The target is shikimate kinase from Comamonas, possibly one domain of it: MPTRSIVIFGPRGCGKASQAARLQQHFGLSKVYDTDCEGLTSARQLPRHDTLILANTQPQHCPVRSMSFEQAVRQMAQAPNHAHG

The starting nanobody, numbered sequentially along its chain like the target: QVQLVESGGGVVQPGRSLRLSCAASGSGFFILEMGWYRQAPGKQRELVASIATLSERTNYADSVKGRFTISRDNSKNTMYLQMNSLKPEDTAVYYCYAKAYDLDDEDYDEDYDYWGQGTQVTVSS

Computed backbone of the complex, before any changes:
Amino acid sequence: MPTRSIVIFGPRGCGKASQAARLQQHFGLSKVYDTDCEGLTSARQLPRHDTLILANTQPQHCPVRSMSFEQAVRQMAQAPNHAHG
Amino acid sequence: QVQLVESGGGVVQPGRSLRLSCAASGSGFFILEMGWYRQAPGKQRELVASIATLSERTNYADSVKGRFTISRDNSKNTMYLQMNSLKPEDTAVYYCYAKAYDLDDEDYDEDYDYWGQGTQVTVSS
């Protein structure tokens, strides 16, 4: 049963691309779709499953769930896997 | 369905500025890209500028680079074209354009193109 994709959004240069591996582990996703690198010109290109989607602005009416990068970082900071320094 | 409403056209002298707006309305759609096309008398419609909604990557026709800036207000599904240093060659009808996916279409096969009615921009001395 594939995990649903998530859009992580934040301003270009906020760190979301450099943190992609941590975000993938946190949300249980095996693929990355960086809209800055790959573009998105068709709805058929929007990956609905197993994909961390990186966007530079909050999506409107997108069929894939979304979370701001700042919010995702806060969730990762509270995860048990990083309870010590 | 998506409805597109343009505003901001008019008659201006060369070297002046205009700002076009396009508001997208309706429900049940996800906009992938918005843009502006223009058509001068006797010419084919041509792309002026476009902007992708998720990346905000922009694309400009060579003839307008450095003079025109496309932007979008994500919260209002509204895009803008700031047109500076206008030239007589910019005289045209400017059309708002959007490529969108219908959220009620379970096929996931098709994007639809939507067009506004156009707004006239005339640059003359």

All structures and outcomes here are computed by a model and remain unverified by measurement.

## Y101K in CDR3

Y101K ranks lower than the starting design, which remains the parent. The binder's Tyr101 rests against the target's Ala43, whereas the lysine variant cannot be placed reliably. A flexible, charged side chain is probably a poor partner for alanine's methyl group.

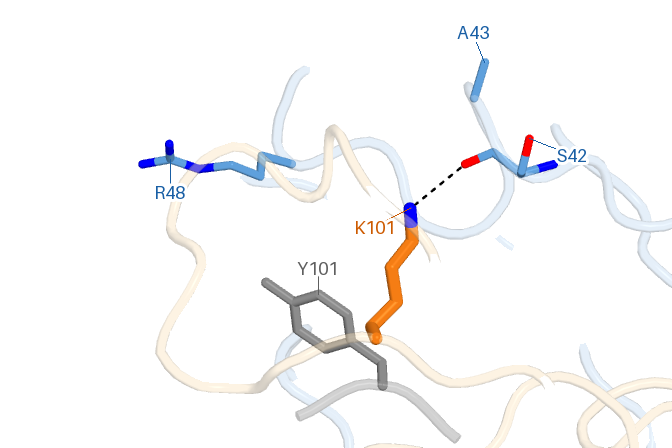
Y101K near target Ser42, Ala43 and Arg48, with the old side chain gray, the new one orange and target residues blue. Only one of the repeated predictions is pictured each time, with dashes for its possible hydrogen bonds; only those that persist from model to model count as bonds in the text.

## Y108L in CDR3

With Y108L, predicted binding is reduced. The parent's Tyr108 lies against the target's Arg48, and the leucine variant has no dependable binding pose. An aromatic face can stack with arginine in a way that leucine cannot, which may be why tyrosine is preferred.

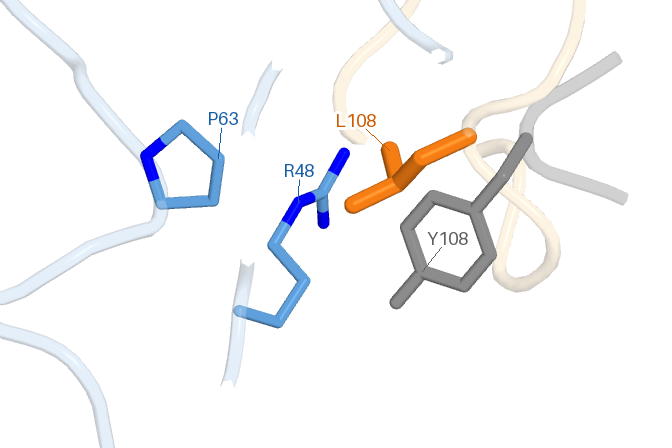
Y108L beside target Arg48 and Pro63.

## S55G in CDR2

The S55G variant comes out far behind in the prediction, and its placement is uncertain. The binder's Ser55 touches the target's Thr35 and hydrogen-bonds through its own backbone to target Arg12 and Asn56. Glycine has those backbone groups too, but its flexibility may leave them poorly positioned.

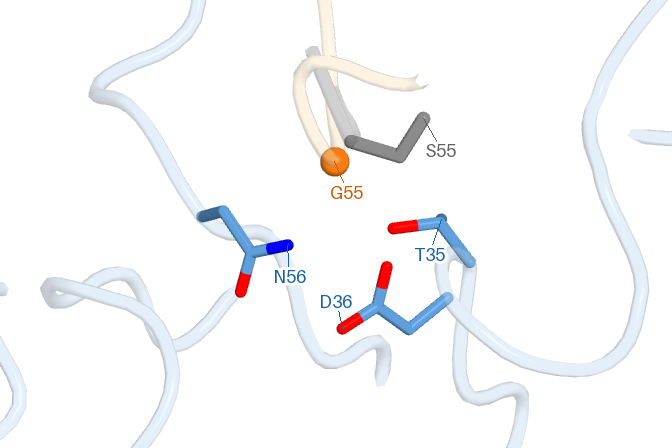
S55G laid onto the earlier design's pose, with target Thr35, Asp36 and Asn56.

## S55D in CDR2

S55D also scores far below the parent. Serine's contacts with target Arg12, Thr35 and Asn56 give way to an unreliable pose. Aspartate adds bulk and a negative charge near the target's Asp36, and either could disturb a closely fitted loop.

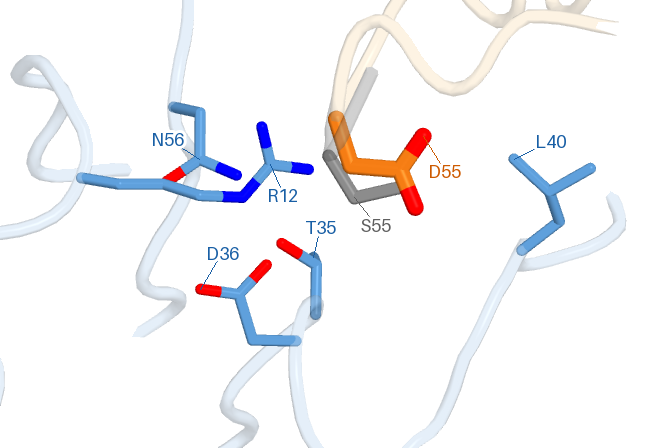
S55D among target Arg12, Thr35, Asp36, Leu40 and Asn56.

## A52Q in CDR2

Predicted binding improves with A52Q, and this variant becomes the parent. The binder's Ala52 makes no consistent contact, but glutamine reaches the target's Gly39 and Thr41 and hydrogen-bonds to the backbone of Leu40. A long side chain with an amide tip seems well suited to this loop's accessible backbone. The gain comes even though binder Arg57 loses its hydrogen bond to the backbone of target Asp36.

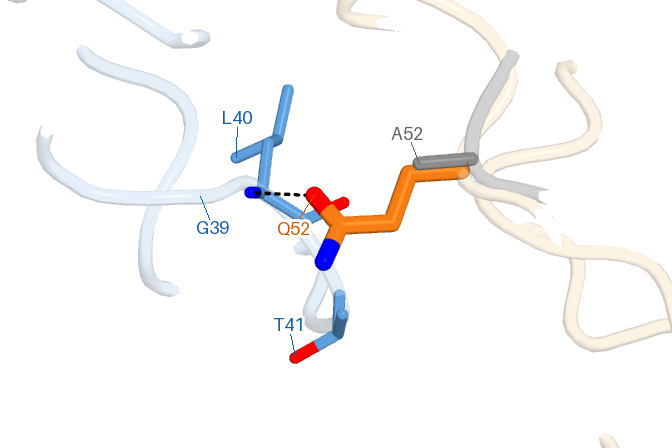
A52Q beside target Gly39, Leu40 and Thr41.

## S55H in CDR2

The S55H variant is predicted to bind far worse than the new parent, and the model cannot settle on a pose. Histidine's ring may be too large for the space by target Thr35, displacing the loop backbone that bonds to target Arg12 and Asn56.

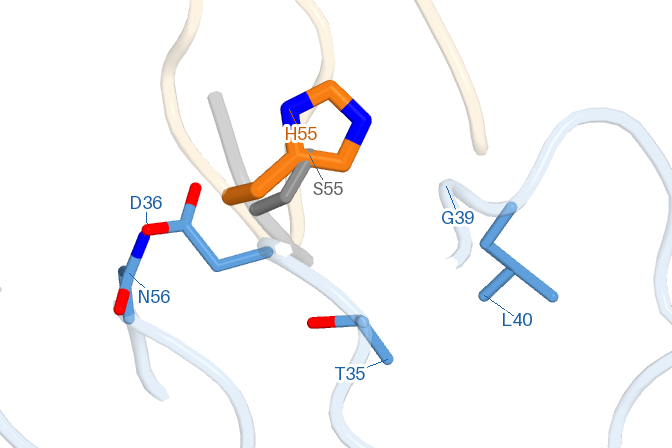
S55H among target Thr35, Asp36, Gly39, Leu40 and Asn56.

## R57Y in CDR2

R57Y ranks far lower than the parent. The binder's Arg57 lies along the target's Asp36 and Gly39, while tyrosine leaves both and only grazes target Arg12. A rigid ring apparently cannot follow this surface as a flexible chain does. Elsewhere, binder Lys99 gains a hydrogen bond to the target's Thr41 backbone, and binder Asp111 loses its packing with target Ala43.

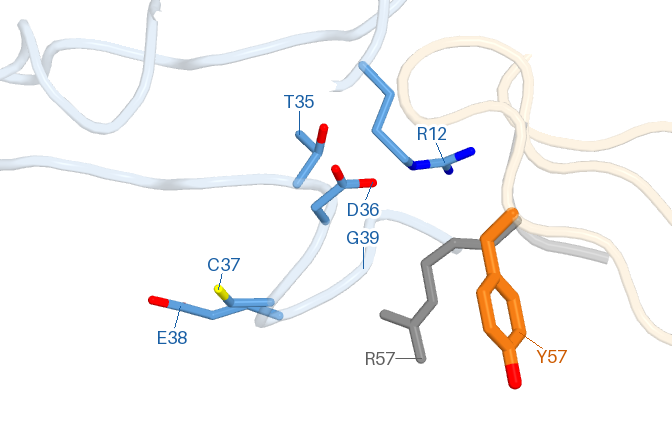
R57Y with target Arg12 and the stretch from Thr35 to Gly39.

## Q52T in CDR2

Q52T sharply reduces predicted binding. Threonine just brushes the target's Thr41, giving up glutamine's contact with Gly39 and its bond to the Leu40 backbone. Added contacts from binder Phe30 to target Gln60 and from binder Lys99 to the Thr41 backbone do not compensate. Threonine is polar but, like alanine, probably too short.

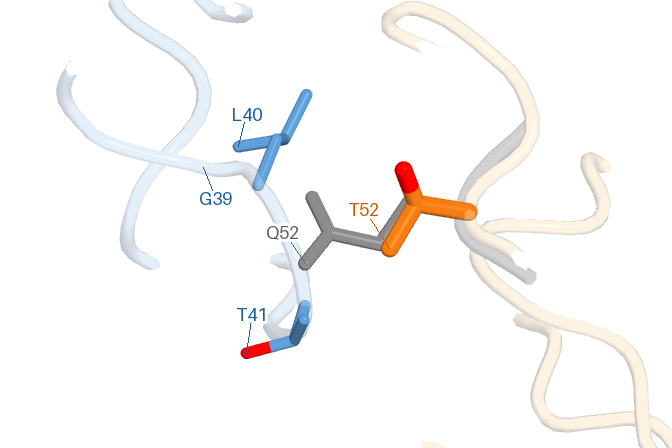
Q52T beside target Gly39, Leu40 and Thr41.

## L103S in CDR3

The L103S variant scores above the parent and replaces it, carrying A52Q along. The binder's Leu103 touches the target's His61 and Pro63. Serine gives up the proline, stays against His61 and adds a hydrogen bond to that residue's backbone. At this spot, a well-placed polar bond appears to be worth more than a larger hydrophobic side chain.

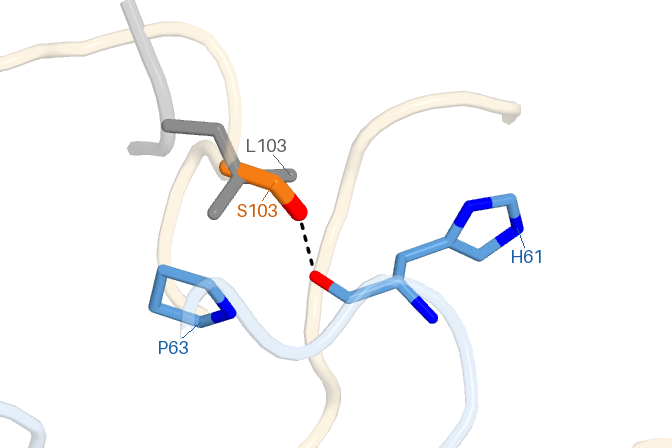
L103S beside target His61 and Pro63.

## S55H with Ser103 present

On the updated parent, S55H again comes out far behind in the prediction. No trustworthy pose takes the place of serine's contacts with target Arg12, Thr35 and Asn56. The likely crowding is in CDR2, so it is understandable that a change in CDR3 offers no relief.

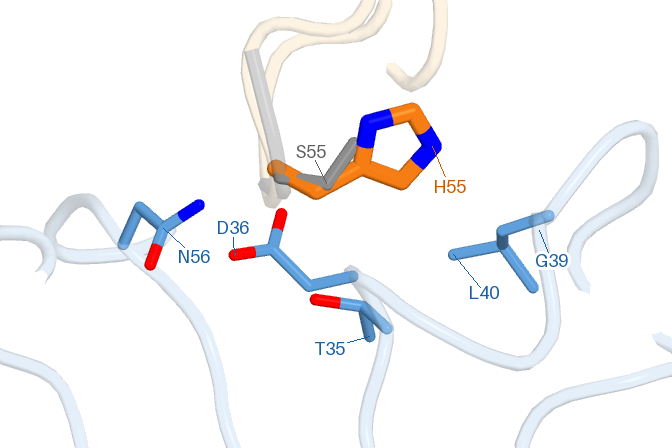
S55H with target Thr35, Asp36, Gly39, Leu40 and Asn56 around it.

## Y101L in CDR3

Y101L is predicted to bind better and joins A52Q and L103S in the parent. Leucine keeps tyrosine's contact with the target's Ala43 and also meets Pro63, suggesting that a compact hydrophobic group fits well between them.

The effect spreads beyond the mutated residue. Binder Phe30 now touches target Leu46 and Pro59, and binder Glu33 touches target Thr41, although binder Ser103 no longer packs closely with target His61.

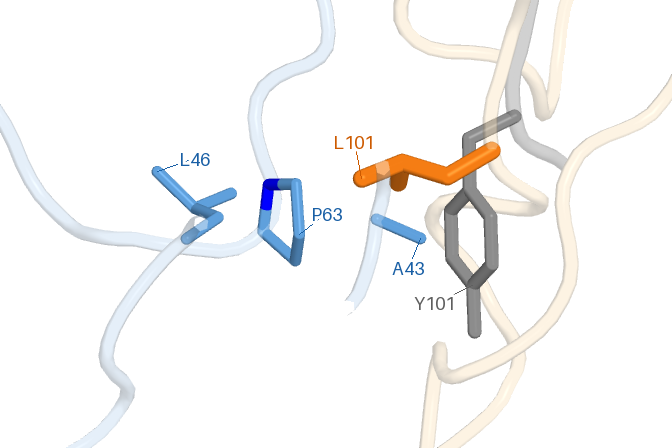
Y101L among target Ala43, Leu46 and Pro63.

## L101E in CDR3

With L101E, the design ranks lower than the parent. Glutamate retains leucine's contacts with target Ala43 and Pro63 and forms a salt bridge with Arg48, while binder Asp111 gains packing with Ala43. However, the binder's Phe30, Leu32 and Tyr108 lose contact with the target's Pro59, Thr41 and Leu46, respectively. The salt bridge probably cannot repay both the looser fit and the cost of putting a charge in nonpolar surroundings.

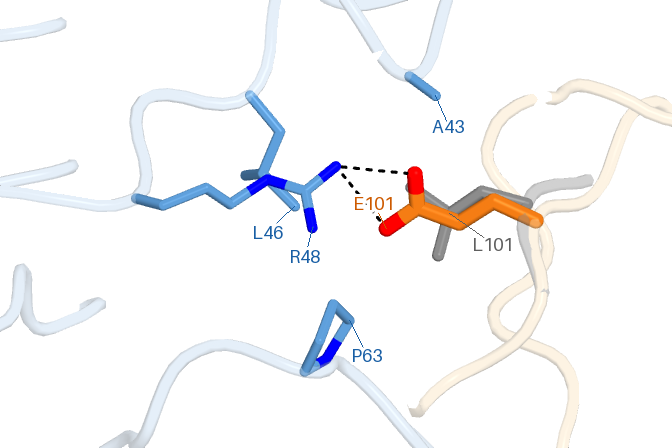
L101E among target Ala43, Leu46, Arg48 and Pro63.

## R57M in CDR2

R57M leaves predicted binding essentially unchanged, so the parent keeps arginine. Methionine holds the contact with the target's Asp36 but not the one with Gly39. Set beside the tyrosine variant, this suggests that a long, flexible shape matters more here than a positive charge, even next to an aspartate.

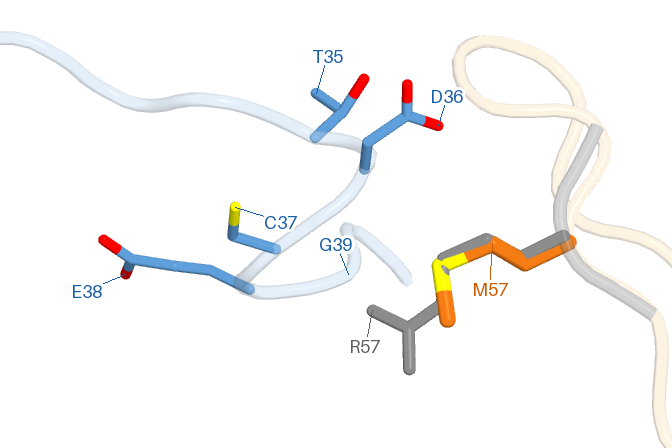
R57M along the target stretch from Thr35 to Gly39.

## D111S in CDR3

The D111S variant scores far below the parent. The binder's Asp111 sits against the target's Ser42 and hydrogen-bonds to the backbone of Ala43, whereas serine makes no lasting contact. Binder Phe30 also loses target Leu46, and binder Leu32 and Glu33 lose target Thr41. The aspartate may be an anchor that keeps these CDR1 residues seated.

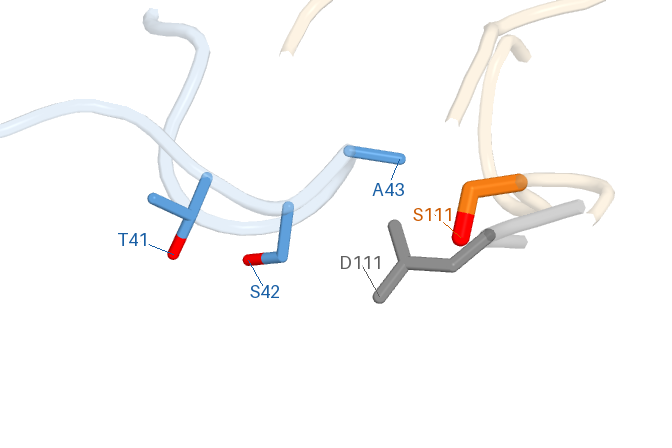
D111S beside target Thr41, Ser42 and Ala43.

## D107S in CDR3

D107S ranks about level with the parent and is not carried forward. Aspartate and serine alike only skim the target's Arg48. Opposite charges so loosely associated probably contribute little, which would explain why removing the binder's charge makes no clear difference.

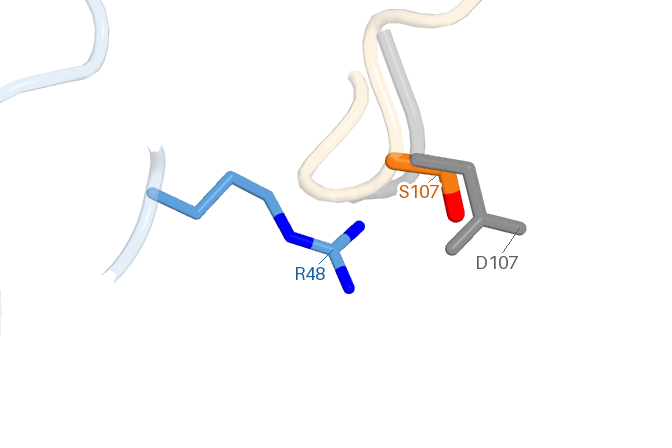
D107S near target Arg48.

## L54G in CDR2

Predicted binding is greatly reduced by L54G, and the pose becomes uncertain. The binder's Leu54 nestles among the target's Thr35, Ala55 and Pro59, while its backbone hydrogen-bonds with the backbone of target Asn56 and Thr57. Glycine removes the hydrophobic side chain and probably loosens that backbone pairing too.

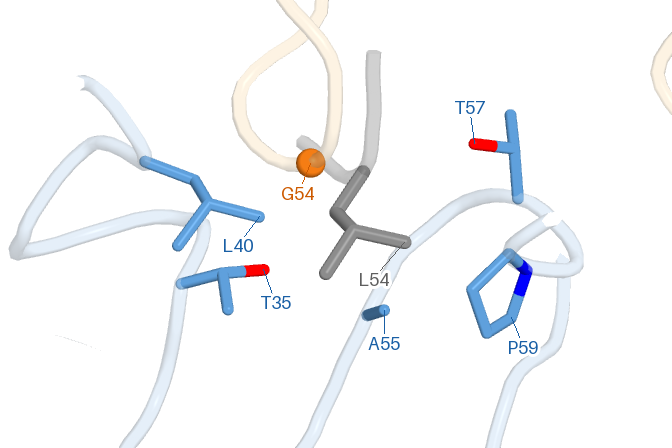
L54G among target Thr35, Leu40, Ala55, Thr57 and Pro59.

## D107Y in CDR3

The D107Y variant comes out roughly even in the prediction, and the parent stands. Tyrosine lies against the target's Arg48, which aspartate hardly reaches, but the closer contact brings no clear benefit. With serine also neutral, this position seems peripheral to the interface.

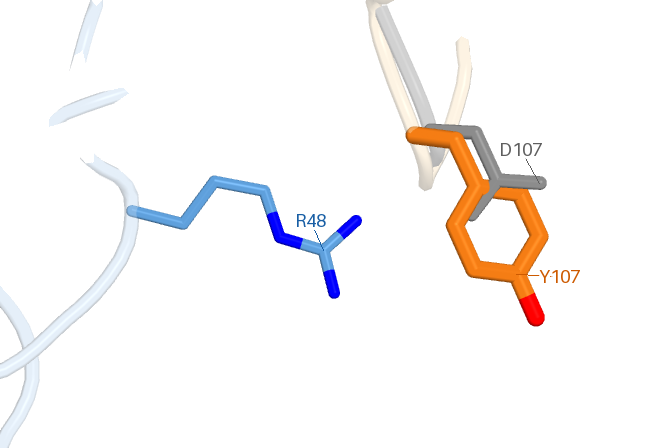
D107Y near target Arg48.

## L101R in CDR3

L101R is predicted to bind far worse than the parent. Arginine still touches target Ala43 and Pro63, but brings a positive charge close to the target's Arg48. Binder Phe30 loses target Leu46 and Pro59, and binder Leu32 trades target Thr41 for Ala43. A new salt bridge from binder Asp109 to Arg48 does not make up the difference. Lysine, glutamate and arginine all rank below their parents here, so the site seems to disfavor either charge, with repulsion a likely extra cost for the positive ones.

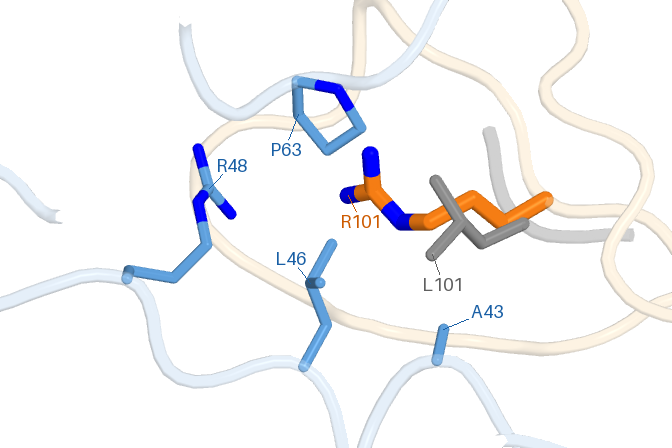
L101R among target Ala43, Leu46, Arg48 and Pro63.

## What the predictions favor

The best design carries A52Q, Y101L and L103S. It ranks far higher than the starting nanobody, and its interface is modelled with confidence.

Its sequence is: QVQLVESGGGVVQPGRSLRLSCAASGSGFFILEMGWYRQAPGKQRELVASIQTLSERTNYADSVKGRFTISRDNSKNTMYLQMNSLKPEDTAVYYCYAKALDSDDEDYDEDYDYWGQGTQVTVSS

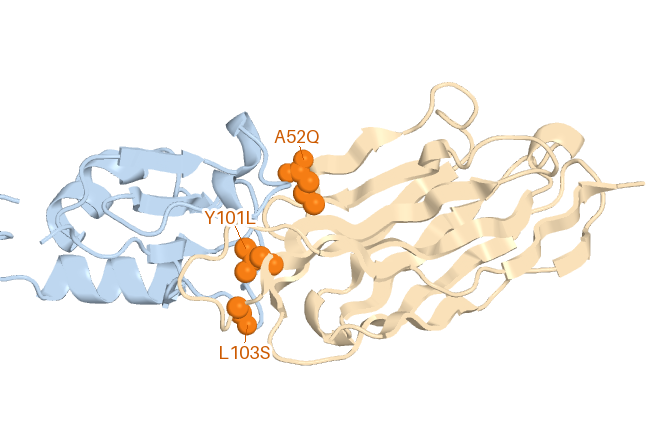
The final complex, with the target pale blue, the binder pale orange and the side chains that differ from the start as orange spheres.

The predictions favor a binder that bonds to the backbone of this target's loops and fills the nonpolar spaces beside them. In CDR2, that means hydrophobic Leu54 against target Thr35, Ala55 and Pro59, small Ser55 by target Arg12 and Asn56, and Gln52, long enough to reach the target's Leu40 backbone. Binder position 57 suits a long, flexible side chain, charged or not.

In CDR3, they favor hydrophobic Leu101 between target Ala43 and Pro63, polar Ser103 at the target's His61 backbone, aromatic Tyr108 against target Arg48, and Asp111 bonded to the target's Ala43 backbone. Binder position 107 is tolerant. In CDR1, Phe30 covers target Leu46, Pro59 and His61 through Pro63, though no variant tests it directly.

The changes to avoid in the binder are glycine at 54 or 55, added bulk or charge at 55, a short side chain at 52 or 111, tyrosine at 57, leucine at 108 and a charged residue at 101, even one that offers a salt bridge.